# Minibinder changes against a gluconate 2-dehydrogenase subunit 3 family protein

The target was a bacterial gluconate 2-dehydrogenase subunit 3 family protein.

Target sequence: MSEIANHHLILEAALFDLFANPNHPVLLQYAGSPLDDVRRDALAELEHTSSLSLLACVEAALRVDYNQRTSARGRSPLSRALRSIYQEKEEYARLDDDILGAWKEYSNIGKPIISALIGAFKYRHWLAHGRYWPPKFGQTYDYQSTYLIADTFLAAMAGVA

Starting binder: QAFRFTKKDKEEMVESLKKDIKELEDDADDDDDADDIKALKSNLDKLKALAADDDDDADNAFLFLFLYRLAMINVARLRRR

A model of the two together, with the target as the first chain:
């Protein structure tokens, strides 16, 4: 998570430096476009890619935890629920519907955080498939909010039996 | 343009945190835990105020999420003791 945040900060600063020089050769291809619009679109795309990276990190953590809980004999309601999912679906369990569904029902993490995370994963699916349909999920998933949602979940995840 | 929890969601998150703090209080044995729990209760009071505020602008939405994150980090830390 911190590596993604550091990388985002470096690239954001580089974009601001790039656009501070309107004669930079890279920007010549956008002659005839307002430079502020080009910058806004470039920054938005950086946010999308950083958000995809954040969510990939959370997915990896959830898959590791799923593998650990389904391989062990833990007695918590969450571990029992995940083993039940594993008996039916094994590695084909869906992150948003199956795994996070169990976390929402059987963990002590606040349900709205998990719902926000599920929504962020659905937004990631839209981003990753080229944005071919209208993008309204009832929410805006900006980079800073996605970071805070993801980091909140990961911090809370460590404390769940 | 920022992500926002609904008022109902914020109230549910506040109630969840209250429950976590109560469990930590019931298990607390020393003065170090008491200071940390006092800080969590102060953070909870700030979250309650933000959840009650009808003026849900982007700064308040960010602050709520930031403080909730801080609370969850501290709850997780105290549970590992």
């Amino acid at each position: 998570m911190s590596e993604i945040a550091n990388h985002h900060l470096i690239l954001e600063a580089a974009l601001f430096d790039l656009f501070a020089n309107p004669n930079h050769p890279v920007l010549l291809q956008y002659a005839g476009s307002p430079l502020d619009d080009v910058r806004r679109d470039a920054l938005a795309e950086l946010e999308h890619t950083s958000s995809l990276s954040l969510l990939a990190c959370v997915e990896a953590a959830l898959r590791v935890d799923y593998n650990q809980r389904t391989s062990a004999r833990g007695r918590s309601p969450l571990s029992r629920a995940l083993r039940s999912i594993y008996q039916e679906k094994e590695e084909y369990a869906r992150l948003d519907d199956d795994i996070l569904g169990a976390w929402k029902e059987y963990s002590n993490i606040g349900k709205p955080i998990i719902s926000a995370l599920i929504g962020a994963f659905k937004y990631r699916h839209w981003l990753a498939h080229g944005r071919y349909w209208p993008p309204k999920f009832g929410q805006t998933y900006d980079y800073q909010s996605t970071y805070l949602i993801a980091d909140t979940f990961l911090a809370a995840m460590a404390g769940v039996a | 343009q920022a992500f926002r929890f609904t008022k109902k969601d914020k109230e549910e998150m506040v109630e969840s945190l209250k429950k976590d703090i109560k469990e930590l209080e019931d298990d607390a044995d020393d003065d170090d835990d008491a200071d940390d729990i006092k800080a969590l209760k102060s953070n909870l009071d700030k979250l309650k105020a933000l959840a009650a505020d009808d003026d849900d602008d982007a700064d308040n939405a960010f602050l709520f999420l930031f403080l909730y994150r801080l609370a969850m980090i501290n709850v997780a830390r105290l549970r590992r003791r």

All structures and binding outcomes here are computed predictions, with no affinity measurements behind them.

## Binder helix 1 and the N-terminal loop

Step 1 made E12→M in binder helix 1, and predicted affinity was essentially unchanged. Methionine lay against target P112 as glutamate had, suggesting that this contact did not need a negative charge. E12 was retained.

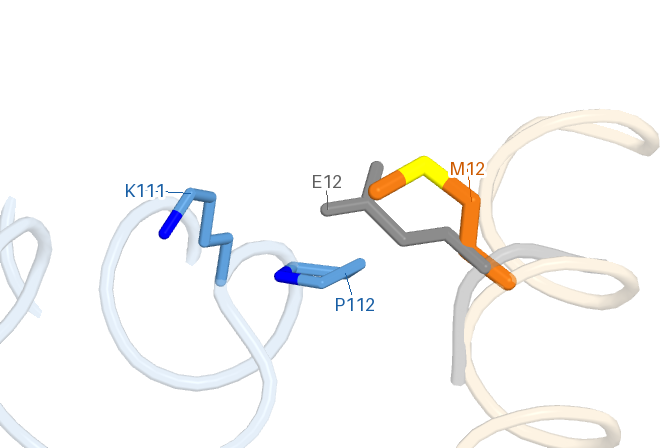
E12→M near target K111 and P112, with the old side chain gray, the new one orange and target residues blue. These views use one predicted model apiece and draw its polar contacts as dashes; the text counts only contacts that most of the models share.

Step 2 made F3→I in the binder's N-terminal loop, and computed binding went down. Phenylalanine had contacted target A116, Q139, Y141, S145 and I149, while its backbone hydrogen-bonded to T140, D142 and S145. Isoleucine lost A116, I149 and the bonds to T140 and D142, probably because it could not fill the ring's space. New hydrogen bonds to target N108 and G110 did not compensate.

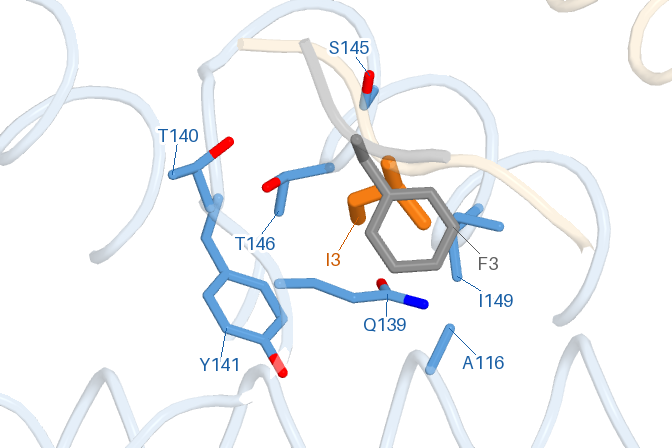
F3→I with target A116, Q139, T140, Y141, S145 and I149.

Step 3, M13→A in helix 1, ranked worse. Methionine had covered target P112 and I113, whereas alanine only grazed P112. Binder F5, D9 and Y68 also lost contacts. This nonpolar patch appeared to need more than a methyl group, and the starting binder remained the best design so far.

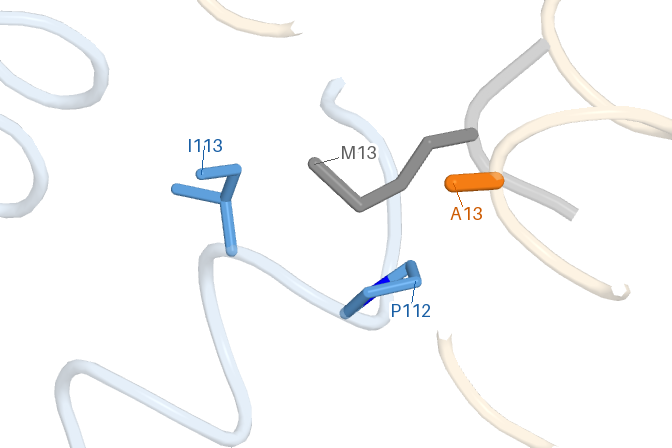
M13→A beside target P112 and I113.

## Binder helix 3 and the flanking contacts

Step 4 combined F3→L/R69→Q, and predicted affinity fell sharply. The variant could not be placed reliably on the target. It gave up both the loop's aromatic ring and the helix 3 arginine that had rested on target T152 and formed a salt bridge with D151. Either loss could have been responsible.

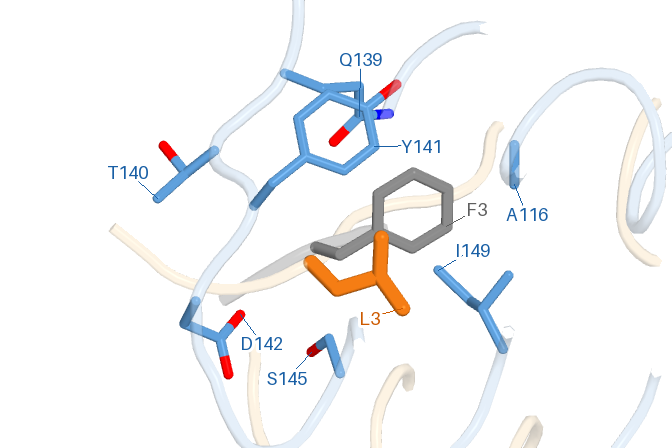
F3→L near target A116, Y141, S145 and I149, with the variant overlaid on the earlier pose.

In step 5, Y68→L in helix 3 was computed to be strongly unfavorable. Tyrosine had bridged target I113 and T152, and the leucine variant had no dependable binding position. Nonpolar character alone seemed insufficient, perhaps because the bridge required the ring's reach.

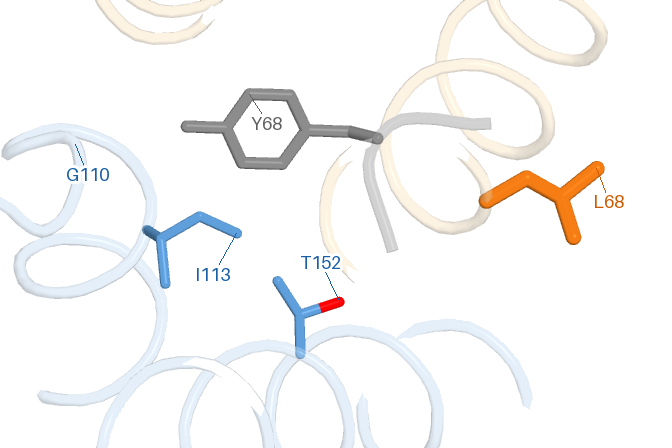
Y68→L near target G110, I113 and T152, with the variant overlaid on the earlier pose.

Step 6 made Y68→D, which also ranked far worse and gave no trustworthy complex. Aspartate likewise lacked the ring, and it would have brought a charge close to nonpolar target I113. Both substitutions were consistent with a need for a large aromatic side chain.

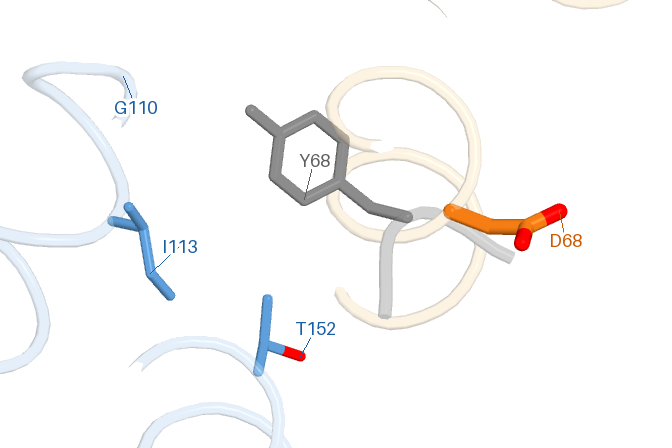
Y68→D with target G110, I113 and T152.

With L65→Y in step 7, computed binding dropped steeply. This helix 3 leucine had nestled among target S145, L148 and I149. The variant's placement was uncertain, but a larger, rigid ring may have crowded the site.

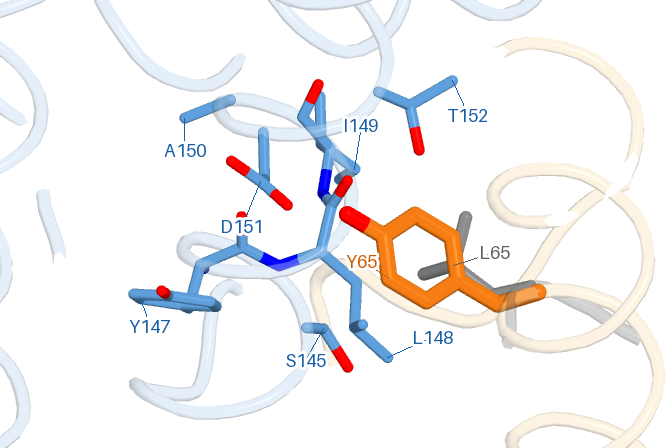
L65→Y near target S145, L148, I149 and T152, with the variant overlaid on the earlier pose.

Step 8 returned to helix 1 with E12→R, and predicted affinity was much lower. No reliable arrangement emerged to show what became of the contact with target P112. Since neutral methionine had been tolerated, the added positive charge was a plausible cause, possibly through repulsion from nearby target K111.

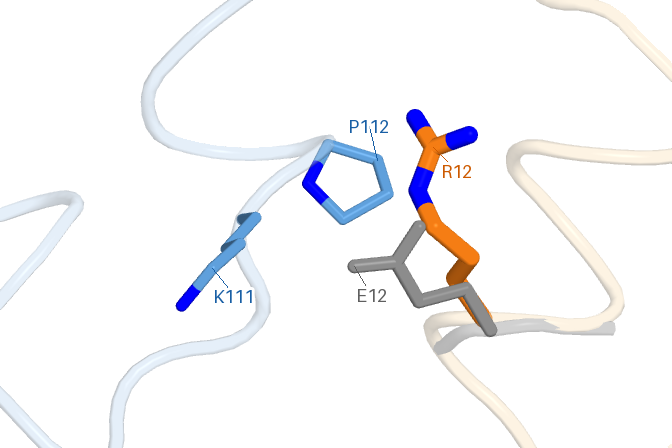
E12→R beside target K111 and P112, with the variant overlaid on the earlier pose.

Step 9 paired M13→F/A76→S and ranked far worse, leaving the binding geometry unresolved. Phenylalanine may have been too bulky for methionine's place on target P112 and I113. However, serine also added polarity where A76 of helix 3 had lightly touched target A155, so the effects could not be separated.

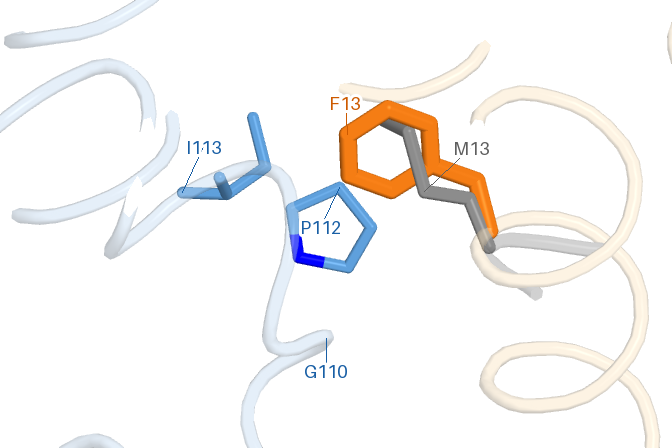
M13→F near target G110, P112 and I113, with the variant overlaid on the earlier pose.

Step 10 made L65→K, and computed binding went down heavily, again without a credible complex. Lysine would have carried a charge into leucine's site beside target L148 and I149. Together with the tyrosine result, this suggested a preference for a moderately sized nonpolar residue.

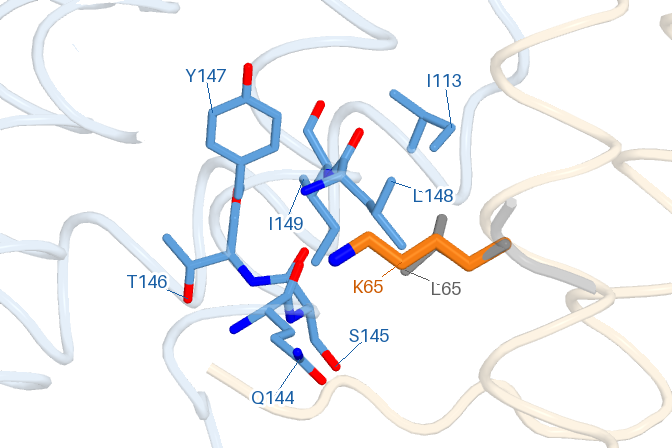
L65→K near target S145, L148 and I149, with the variant overlaid on the earlier pose.

In step 11, F66→V/R69→F in helix 3 was computed to be highly unfavorable, and no secure placement was found. F66 had only brushed target L148, while R69 had supplied the salt bridge to target D151. Losing that bridge was a likely contributor, as in step 4, but R69 was never changed alone. The starting binder was still the best design so far.

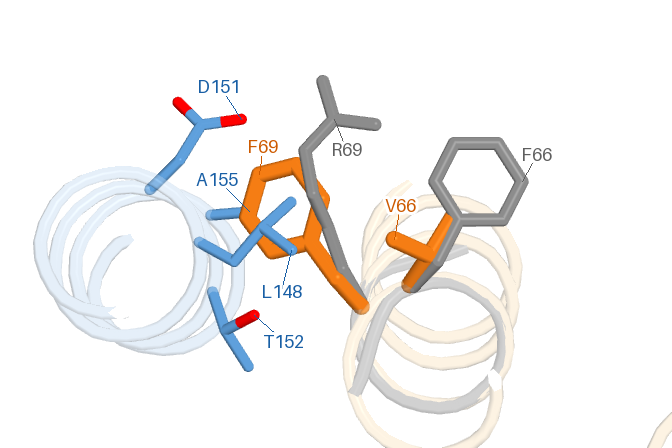
R69→F and F66→V near target L148, D151, T152 and A155, with the variant overlaid on the earlier pose.

## Around target S145 and P112

Step 12 made F3→V, and predicted affinity fell a long way. Valine kept contact with target Y141, S145 and I149 but lost A116, Q139 and the backbone hydrogen bonds to T140 and D142. Binder L65 also came away from target S145 and I149. As with isoleucine, a smaller side chain seemed unable to seat the loop fully.

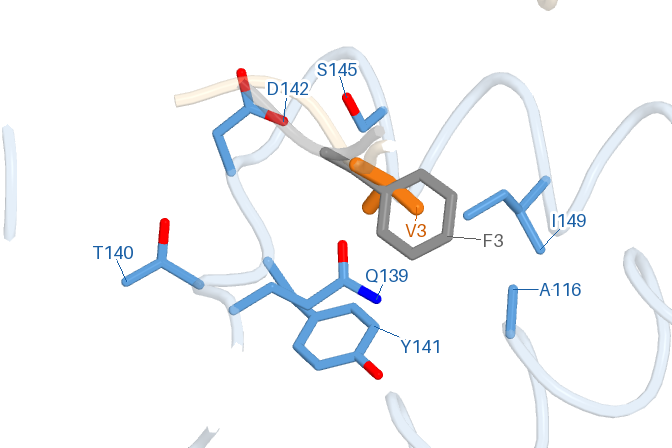
F3→V with target A116, Q139, T140, Y141, S145 and I149.

Step 13 made F62→L in helix 3, and predicted affinity rose. Phenylalanine had pressed against target L148, whereas leucine made only light contact with D142, Q144, S145 and L148. Binder F3 lost its packing against target S145, and binder L65 its packing against target I149, so the contacts did not explain the gain. This variant became the best design so far.

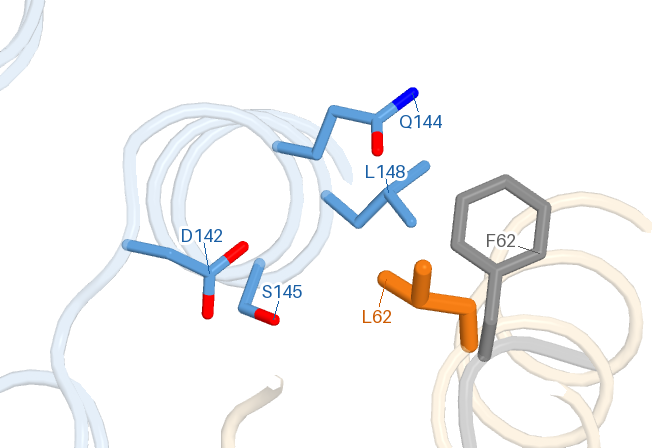
F62→L with target D142, Q144, S145 and L148.

Step 14 added A2→P/F3→L to the loop of that design and ranked far worse. Proline lost alanine's slight contact with target T140. Leucine retained target I149 and the hydrogen bond to S145, but lost A116, Q139, Y141 and the bonds to T140 and D142. The bond from binder R4 to target Q139 also disappeared, although helix 1 gained bonds to target N108. The result resembled other replacements of F3, but proline's rigid backbone may have contributed. Neither change was kept.

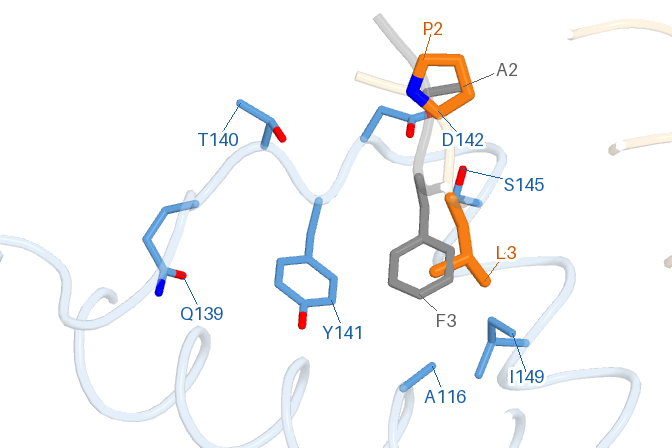
F3→L and A2→P with target A116, Q139, T140, Y141, D142, S145 and I149.

Step 15 added A2→S/M13→L to the F62→L design, and computed binding went up. L13 preserved methionine's contacts with target P112 and I113 and extended to G110. S2, like alanine, touched the target only lightly, now at Q139, T140 and D142. Binder Q1 gained a hydrogen bond to target T140, and binder F5 reached target I113. Binder F3 regained its packing against target S145 while losing the hydrogen bond to it. Leucine may have fitted the nonpolar patch more closely, but its effect was not isolated from serine's. Both changes were kept.

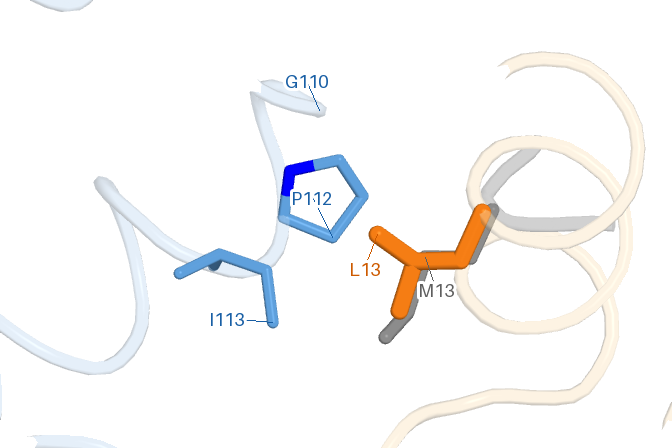
M13→L with target G110, P112 and I113.

## What the target asks of a binder

The best design overall carried A2→S/M13→L/F62→L. It ranked far better than the starting binder, and its interface was predicted with confidence.

Final binder: QSFRFTKKDKEELVESLKKDIKELEDDADDDDDADDIKALKSNLDKLKALAADDDDDADNALLFLFLYRLAMINVARLRRR

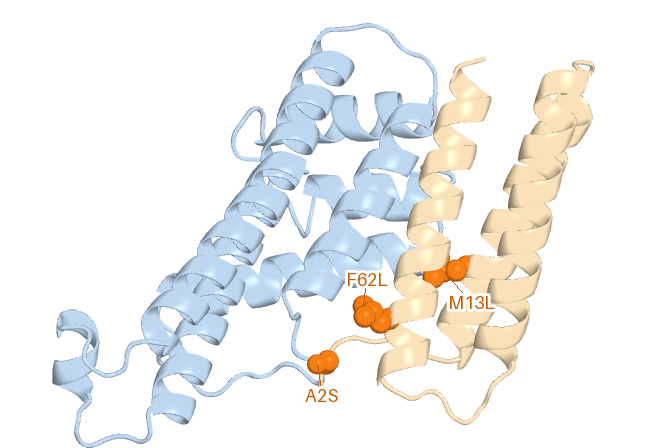
The whole final complex, with the target pale blue, the binder pale orange and side chains that differ from the start as orange spheres.

In the binder's loop, the predictions favored phenylalanine at position 3, set among target A116, Q139, Y141, S145 and I149, with the loop backbone hydrogen-bonded to Q139 and T140. Over target P112 and I113, they favored a medium-sized nonpolar side chain at binder position 13. Binder F5, D9 and E12 also covered P112, and position 12 accepted either glutamate or methionine.

Along binder helix 3, the predictions favored leucine at 62 near target Q144, leucine at 65 against S145 and L148, and tyrosine at 68 across I113 and T152. They also supported keeping R69 opposite target D151, although that evidence came only from paired changes. Binder F66 and M72 added contacts with target L148, T152 and A156.

The predictions argued against smaller aliphatic residues at binder position 3, arginine at 12, alanine at 13, tyrosine or lysine at 65, and leucine or aspartate at 68.